The target is an archaeal UPF0033 domain-containing protein.

Target sequence: MGIGRSIDLLGFLCPIPVHETRRVLQDSEDGEVIEVICDDPETLHDIPALCDRMGVILEKVEEKDGEFRFLIANVTGELQY

Starting nanobody (VHH) binder, numbered sequentially along the chain: QWQLVESGGGLVQAGGSLRLSCTASGFISTFPIMGWYRQTAGNEREWVALILDSGSPYYADSVKGRFTISRDNAKNTVYLQMNSLKPEDTAVYYCTAFRLPSGGIPSRFYWGQGTPVTVSS

Every structure and every effect on binding described here came from computation rather than experiment.

Trial 1 made the changes L52Y and Y58L in the binder's CDR2. L52 had rested against target L44 and E63, while Y58 had touched target P41, L44 and F68 and hydrogen-bonded to E63. The pair scored far below the starting design, which remained the baseline. No reliable complex was modelled. Leucine could not have kept the tyrosine's hydrogen bond, and a ring at 52 may have been too bulky, but neither change was tested alone.

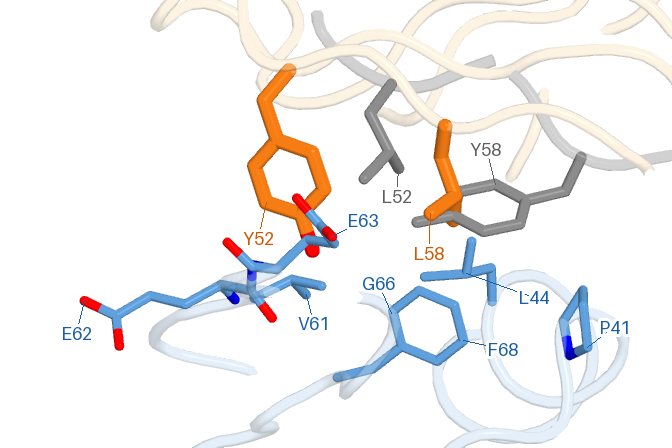
L52Y and Y58L near target P41, L44, E63 and F68, with old side chains in gray, new ones in orange and target residues in blue. Throughout, dashed lines are the polar contacts of just the one model drawn; the discussion ignores those that don't recur across predictions.

Trial 2 combined L50Y and S56T, also in CDR2. L50 had grazed target P41, L44 and H45, and S56 had just reached target E63. These changes were predicted to be strongly deleterious, and the binder could not be placed with confidence. Possibly the space beside the target helix was too narrow for tyrosine.

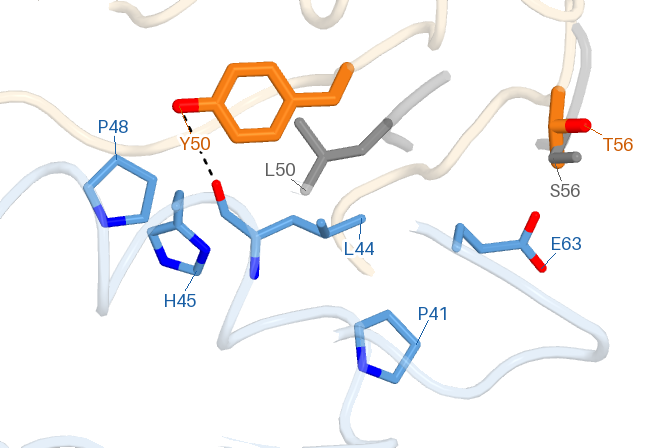
L50Y and S56T beside target P41, L44, H45 and E63.

In trial 3, S56V in CDR2 accompanied L100T and F109Q in CDR3. S56 had brushed target E63, L100 had leaned on target L58, and F109 had covered target H45 and P48. The variant scored far below the baseline and gave no dependable binding geometry. Making two hydrophobic contact residues polar may have cost useful packing.

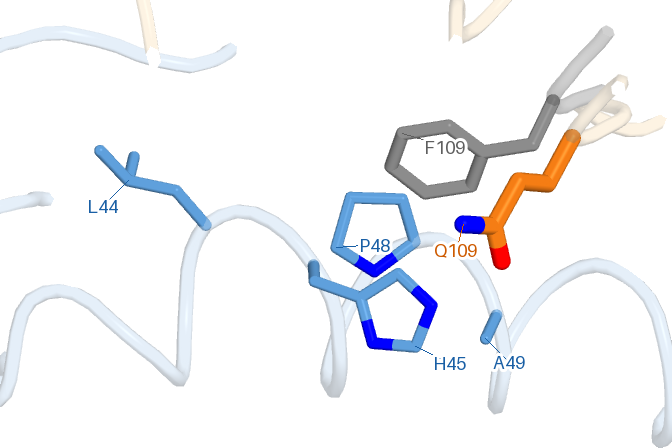
F109Q with target L44, H45, P48 and A49.

Trial 4 introduced F98K and G104H in CDR3, where F98 had lain against target P48 and L58 and G104 had skimmed target Y81. The result was predicted to be very harmful. The new contacts were uncertain, but a lysine at 98 would probably have put a charge against nonpolar side chains that could not compensate for its lost water.

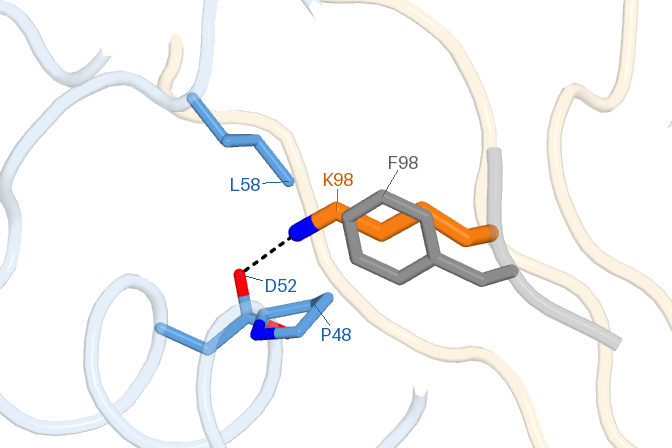
F98K near target P48, D52 and L58.

Trial 5 paired L50I with Y58M in CDR2. L50 had lightly touched the target helix, and Y58 had engaged target P41, L44, E63 and F68. This design scored far below the baseline, with no trustworthy placement. Methionine lacks tyrosine's ring and hydroxyl, and isoleucine branches closer to the backbone than leucine, so either could have disturbed the fit.

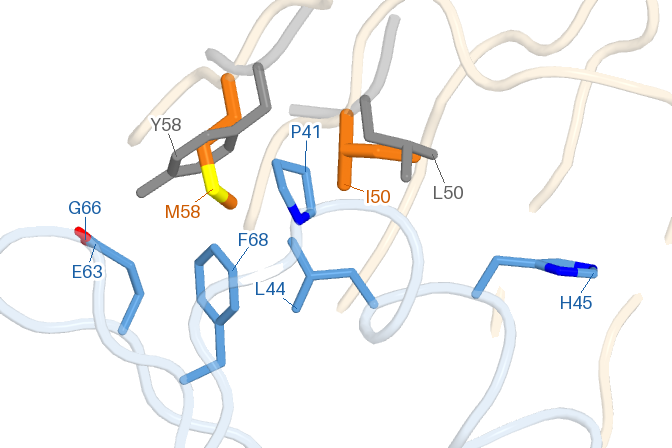
Y58M and L50I among target P41, L44, H45, E63 and F68.

Trial 6 brought together I33V in CDR1 and P101Y and F109L in CDR3. On the target, I33 had contacted L44, P101 had contacted L58, and F109 had contacted H45 and P48. The set was predicted to be beneficial and became the baseline. V33 still met target L44, Y101 lay against target I57, and L109 touched target H45, A49 and D52. Binder P32 also gained contact with target V61, as did binder L50 and T96 with target H45. The smaller side chains at 33 and 109 may have let the surfaces settle closer, although the credit could not be divided among the three changes.

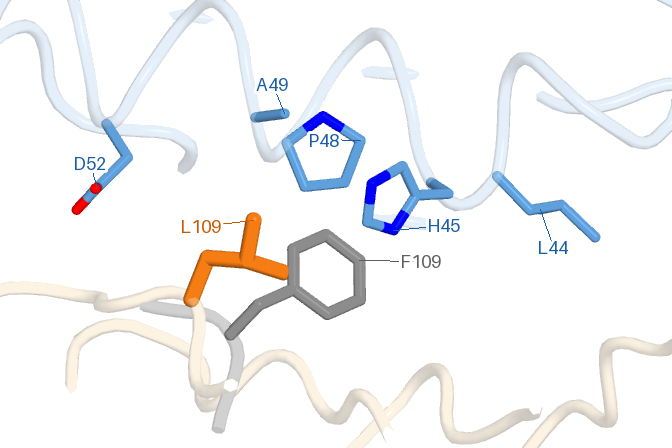
F109L alongside target H45, P48, A49 and D52.

Trial 7 tested Y58F in CDR2 with S107Q and L109N in CDR3. Y58 had hydrogen-bonded to target E63 in addition to its ring contacts, S107 had grazed target D52 and L58, and L109 had sat against target H45, A49 and D52. The combination was predicted to be highly deleterious, and no convincing complex emerged. Losing the hydroxyl at 58 or the nonpolar surface at 109 could have contributed.

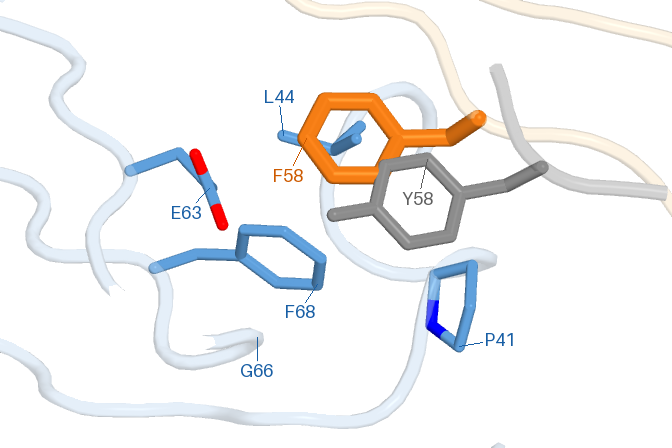
Y58F with target P41, L44, E63 and F68.

In trial 8, the changes were L50A and S56K in CDR2 and L109Q in CDR3. L50 had touched target H45, S56 had brushed target E63, and L109 had met target H45, A49 and D52. The design scored below the baseline. K56 formed a salt bridge with target E63 and Q109 hydrogen-bonded to target H45, but A50 only grazed target L44. Binder L100 gained contact with target L58, while binder P32 and T96 lost their contacts. The new polar interactions apparently did not repay the lost packing.

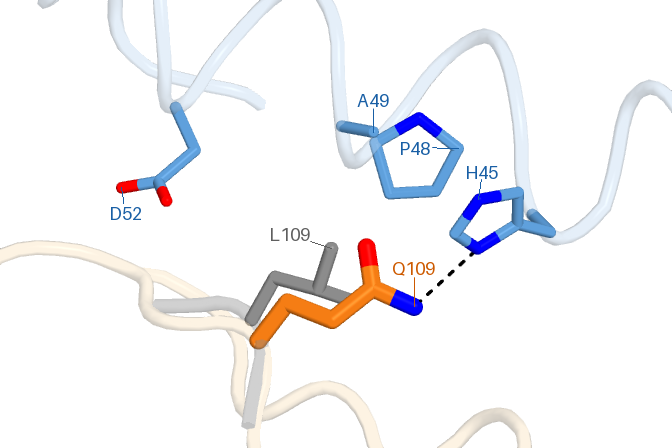
L109Q beside target H45, P48, A49 and D52.

Trial 9 made V33I in CDR1 and D53N in CDR2. V33 had rested on target L44, whereas D53 had no consistent partner. Together they were predicted to be harmful. I33 reached target L44 and V61, and N53 stayed out of steady contact. Binder P32 lost target V61 as binder L100 gained target L58. The extra methyl group may have shifted CDR1, but the contacts did not clearly explain the outcome.

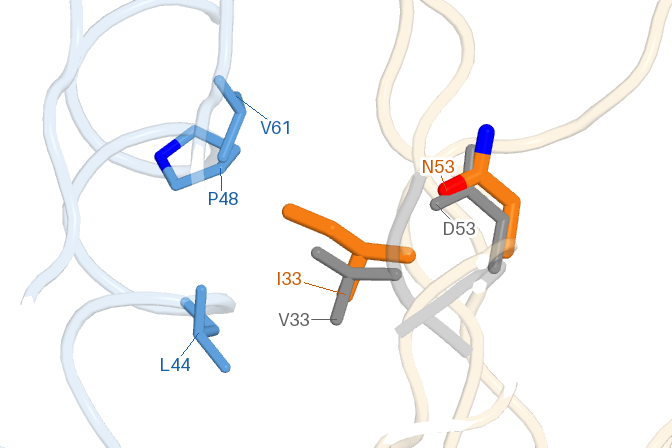
V33I and D53N, shown with target L44, P48 and V61.

Trial 10 joined V33I in CDR1 to L50Y and S56A in CDR2. The old residues had touched target L44, H45 and, faintly, E63, respectively. The variant scored far below the baseline, and its position on the target was unresolved. It shared L50Y with trial 2, which strengthened the suspicion of crowding at 50 without proving it.

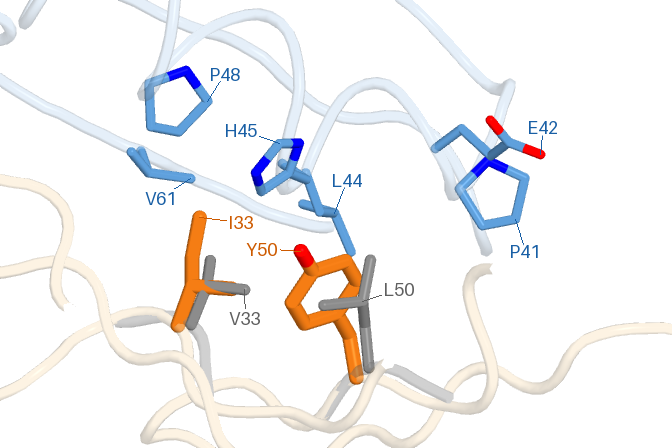
L50Y and V33I near target P41, L44, H45 and V61.

Trial 11 altered CDR3 through F98D and Y101F. F98 had covered target P48 and L58, and Y101 had leaned on target I57. The changes were predicted to be severely harmful, leaving no reliable model of the contacts. Aspartate seemed the likelier cause, since it would replace a hydrophobic ring with a negative charge near target D52.

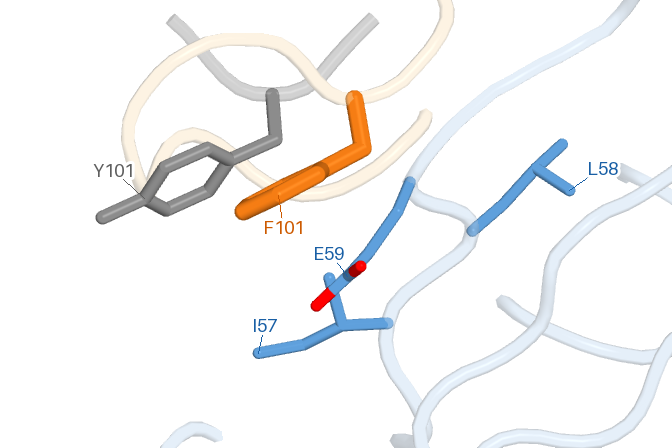
Y101F next to target I57, L58 and E59.

In trial 12, L50W and L52A replaced two CDR2 leucines, of which the first had met target H45 and the second target L44 and E63. This pair scored far below the baseline and could not be confidently positioned. Tryptophan may have crowded the helix, as suspected for tyrosine, while alanine would have offered target L44 little cover.

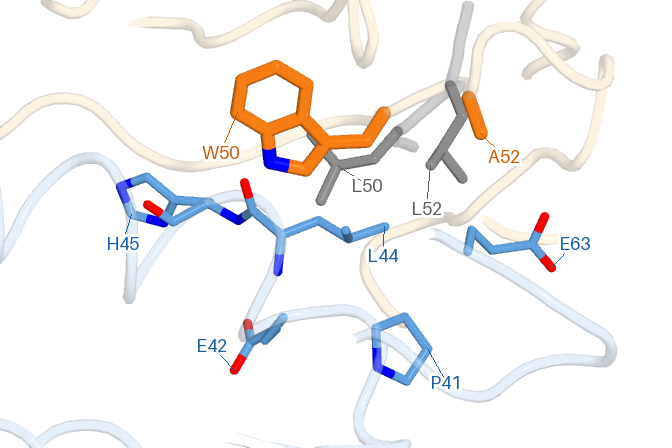
L50W and L52A with target P41, L44, H45 and E63.

Trial 13 combined Y58R in CDR2 with F98R and L109V in CDR3. On the target, Y58 had engaged P41, L44, E63 and F68, F98 had touched P48 and L58, and L109 had touched H45, A49 and D52. The set was predicted to be strongly deleterious. No dependable arrangement was found, perhaps because two flexible, charged side chains were poor substitutes for rings on largely nonpolar patches.

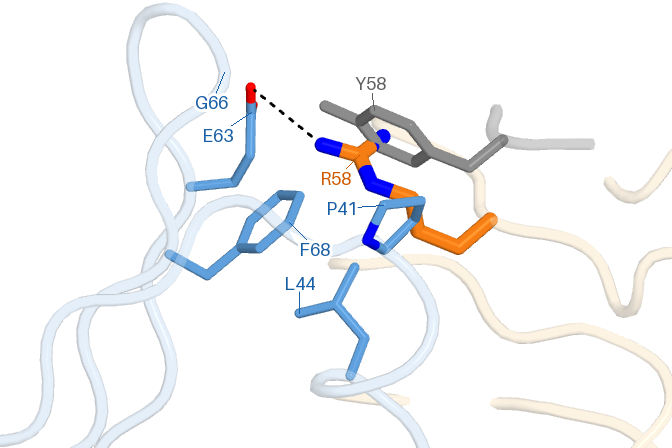
Y58R among target P41, L44, E63 and F68.

Trial 14 made T96N and R108K in CDR3. T96 had pressed against target H45, and R108 had only just reached target D52. The design scored far below the baseline, and its binding mode was uncertain. Asparagine might have fitted the histidine less well than threonine did, but these modest contacts did not account for so large a drop.

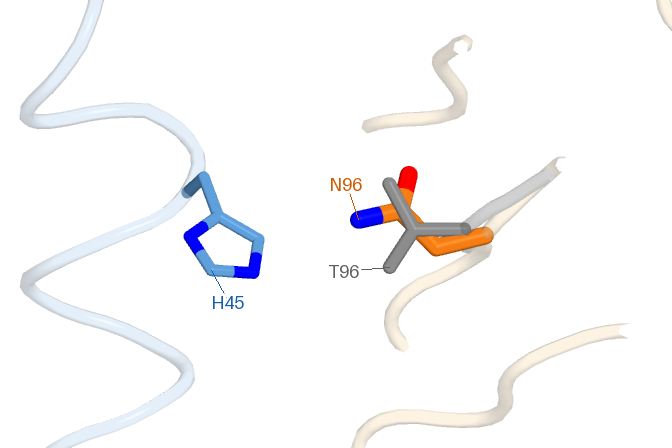
T96N beside target H45.

Trial 15 introduced S56N in CDR2 with F98I and L109Y in CDR3. S56 had skimmed target E63, F98 had lain on target P48 and L58, and L109 had met target H45, A49 and D52. The changes were predicted to be deleterious, and no trustworthy complex resulted. Removing a ring at 98 and adding one at 109 may have spoiled the match in shape along the helix.

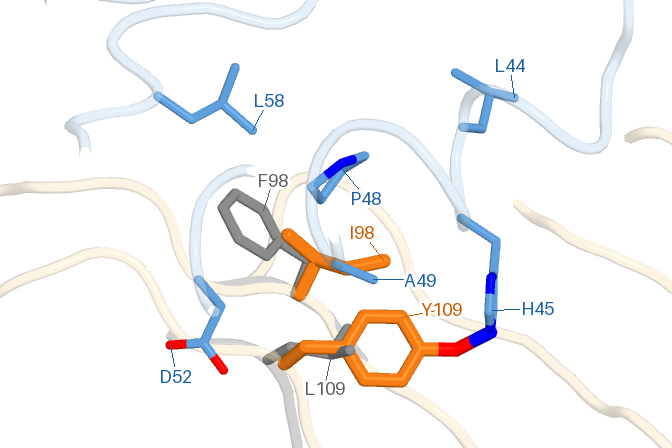
L109Y and F98I near target H45, P48, A49, D52 and L58.

In trial 16, P32A in CDR1 and P57A in CDR2 replaced two prolines. P32 had touched target V61, while P57 had no lasting contact. The pair was predicted to be helpful and was carried into the baseline. Neither alanine held a steady contact, but binder S56 now hydrogen-bonded to target E63, and binder L100 rested against target L58 and K60. Because proline restricts the backbone, removing one or both may have let the loops adjust, an indirect effect of residues with little contact of their own.

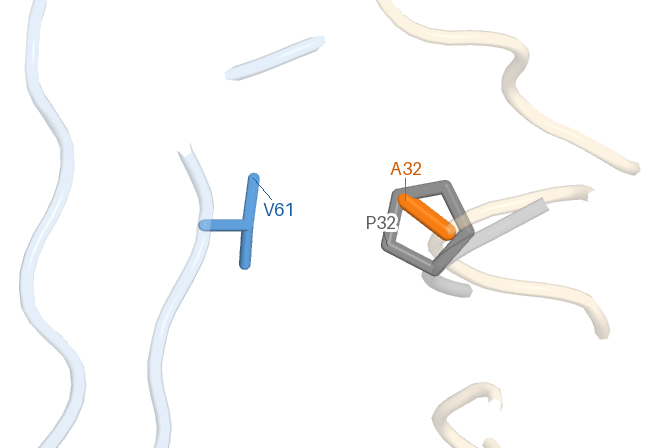
P32A with target V61.

Trial 17 tested Y101R and S107N in CDR3. Y101 had lain against target I57, and S107 had brushed target D52, V56 and L58. The variant scored far above the baseline and replaced it. R101 kept the contact with target I57 and added a salt bridge to target E59. N107 hydrogen-bonded to the backbone of target V56 and L58 and also touched I57, although binder L100 lost target K60. Arginine probably suited this strand by combining a long stem for packing with a complementary charge, while asparagine's amide could reach backbone groups beyond serine's range. Their separate contributions were not isolated.

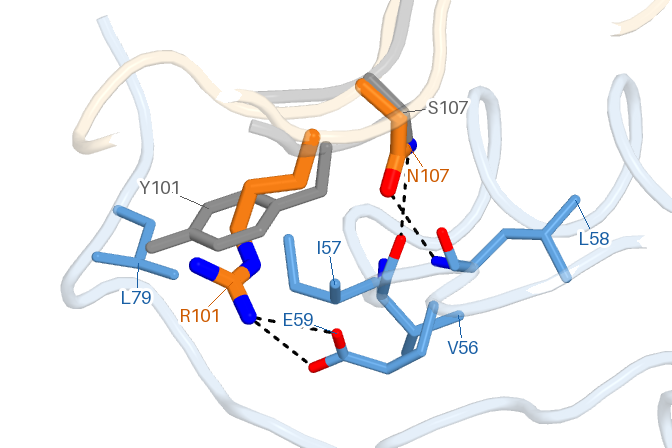
S107N and Y101R alongside target V56, I57, L58 and E59.

Trial 18 brought V33I in CDR1 together with L100A and R108K in CDR3. V33 had contacted target L44, L100 had contacted target L58, and R108 had grazed target D52. The combination was predicted to be harmful. I33 and K108 kept the same partners, but A100 had no steady contact. Binder P106 lost target L79, while binder Y58 gained target G66. Reduced hydrophobic packing by CDR3 was a plausible cause, though isoleucine at 33 may also have played a part.

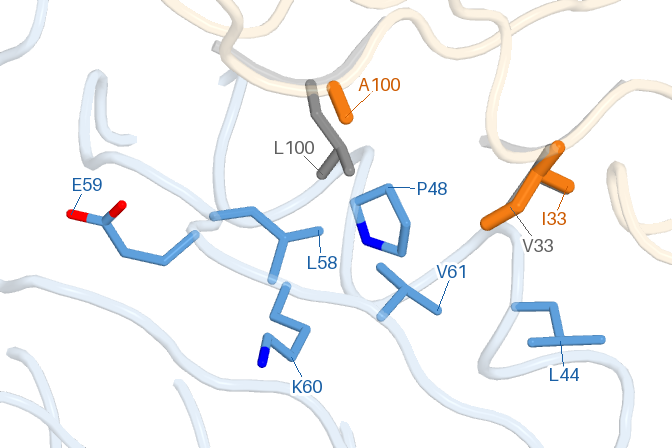
V33I and L100A near target L44, L58, K60 and V61.

Trial 19 made L50A and Y58A in CDR2. L50 had rested on target L44 and H45, and Y58 had covered target P41, L44 and F68 while hydrogen-bonding to E63. The design scored below the baseline. A50 kept only target L44 and A58 only target P41, while binder W47 gained target H45 and binder S56 packed against target E63. The shorter side chains probably left the interface underfilled. A complex was still modelled, however, so losing Y58 need not have been the sole cause of the earlier, larger drops.

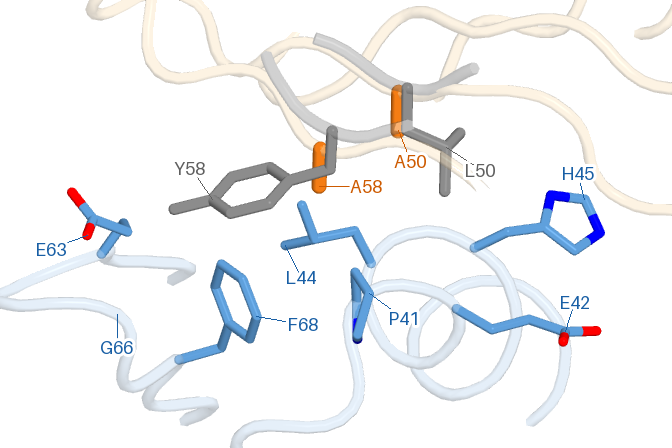
Y58A and L50A with target P41, L44, H45, E63 and F68.

The best design overall came from trial 17. It carried P32A, I33V, P57A, P101R, S107N and F109L relative to the starting design, scored far above it, and had a confidently predicted interface.

Final sequence: QWQLVESGGGLVQAGGSLRLSCTASGFISTFAVMGWYRQTAGNEREWVALILDSGSAYYADSVKGRFTISRDNAKNTVYLQMNSLKPEDTAVYYCTAFRLRSGGIPNRLYWGQGTPVTVSS

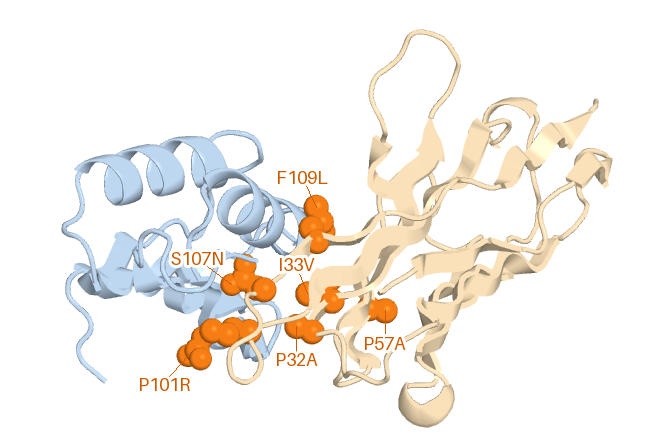
The whole final complex, with the target in pale blue, the binder in pale orange and the side chains that differ from the start as orange spheres.

Taken together, the predictions favored a binder that covered the target helix with well-fitted, mostly hydrophobic side chains. Binder V33, L50 and L52 gathered around target L44, and binder W47 met target P41 and E42. Binder Y37, L50, T96, L109 and W111 surrounded target H45, with the backbone of L109 also hydrogen-bonding to target D52. The favored design kept tyrosine at binder position 58, which offered a ring to target P41, L44 and F68 and joined binder S56 in hydrogen-bonding to target E63. It also kept phenylalanine at 98 for target P48 and L58, and leucine at 100 for target L58.

Along the target strand, the predictions favored polar side chains with specific partners: arginine at binder position 101 for target E59, and asparagine at 107 for the backbone of target V56 and L58. They also preferred alanines to prolines at binder positions 32 and 57, taken as a pair. They disfavored designs with a charge at 98, a large aromatic residue at 50, a polar residue at 109, a replacement for Y58 or T96, or shortened leucines at 50, 52 or 100. Since every trial combined changes, each of these preferences remained an inference, but new polar interactions generally fared best when the hydrophobic packing was preserved.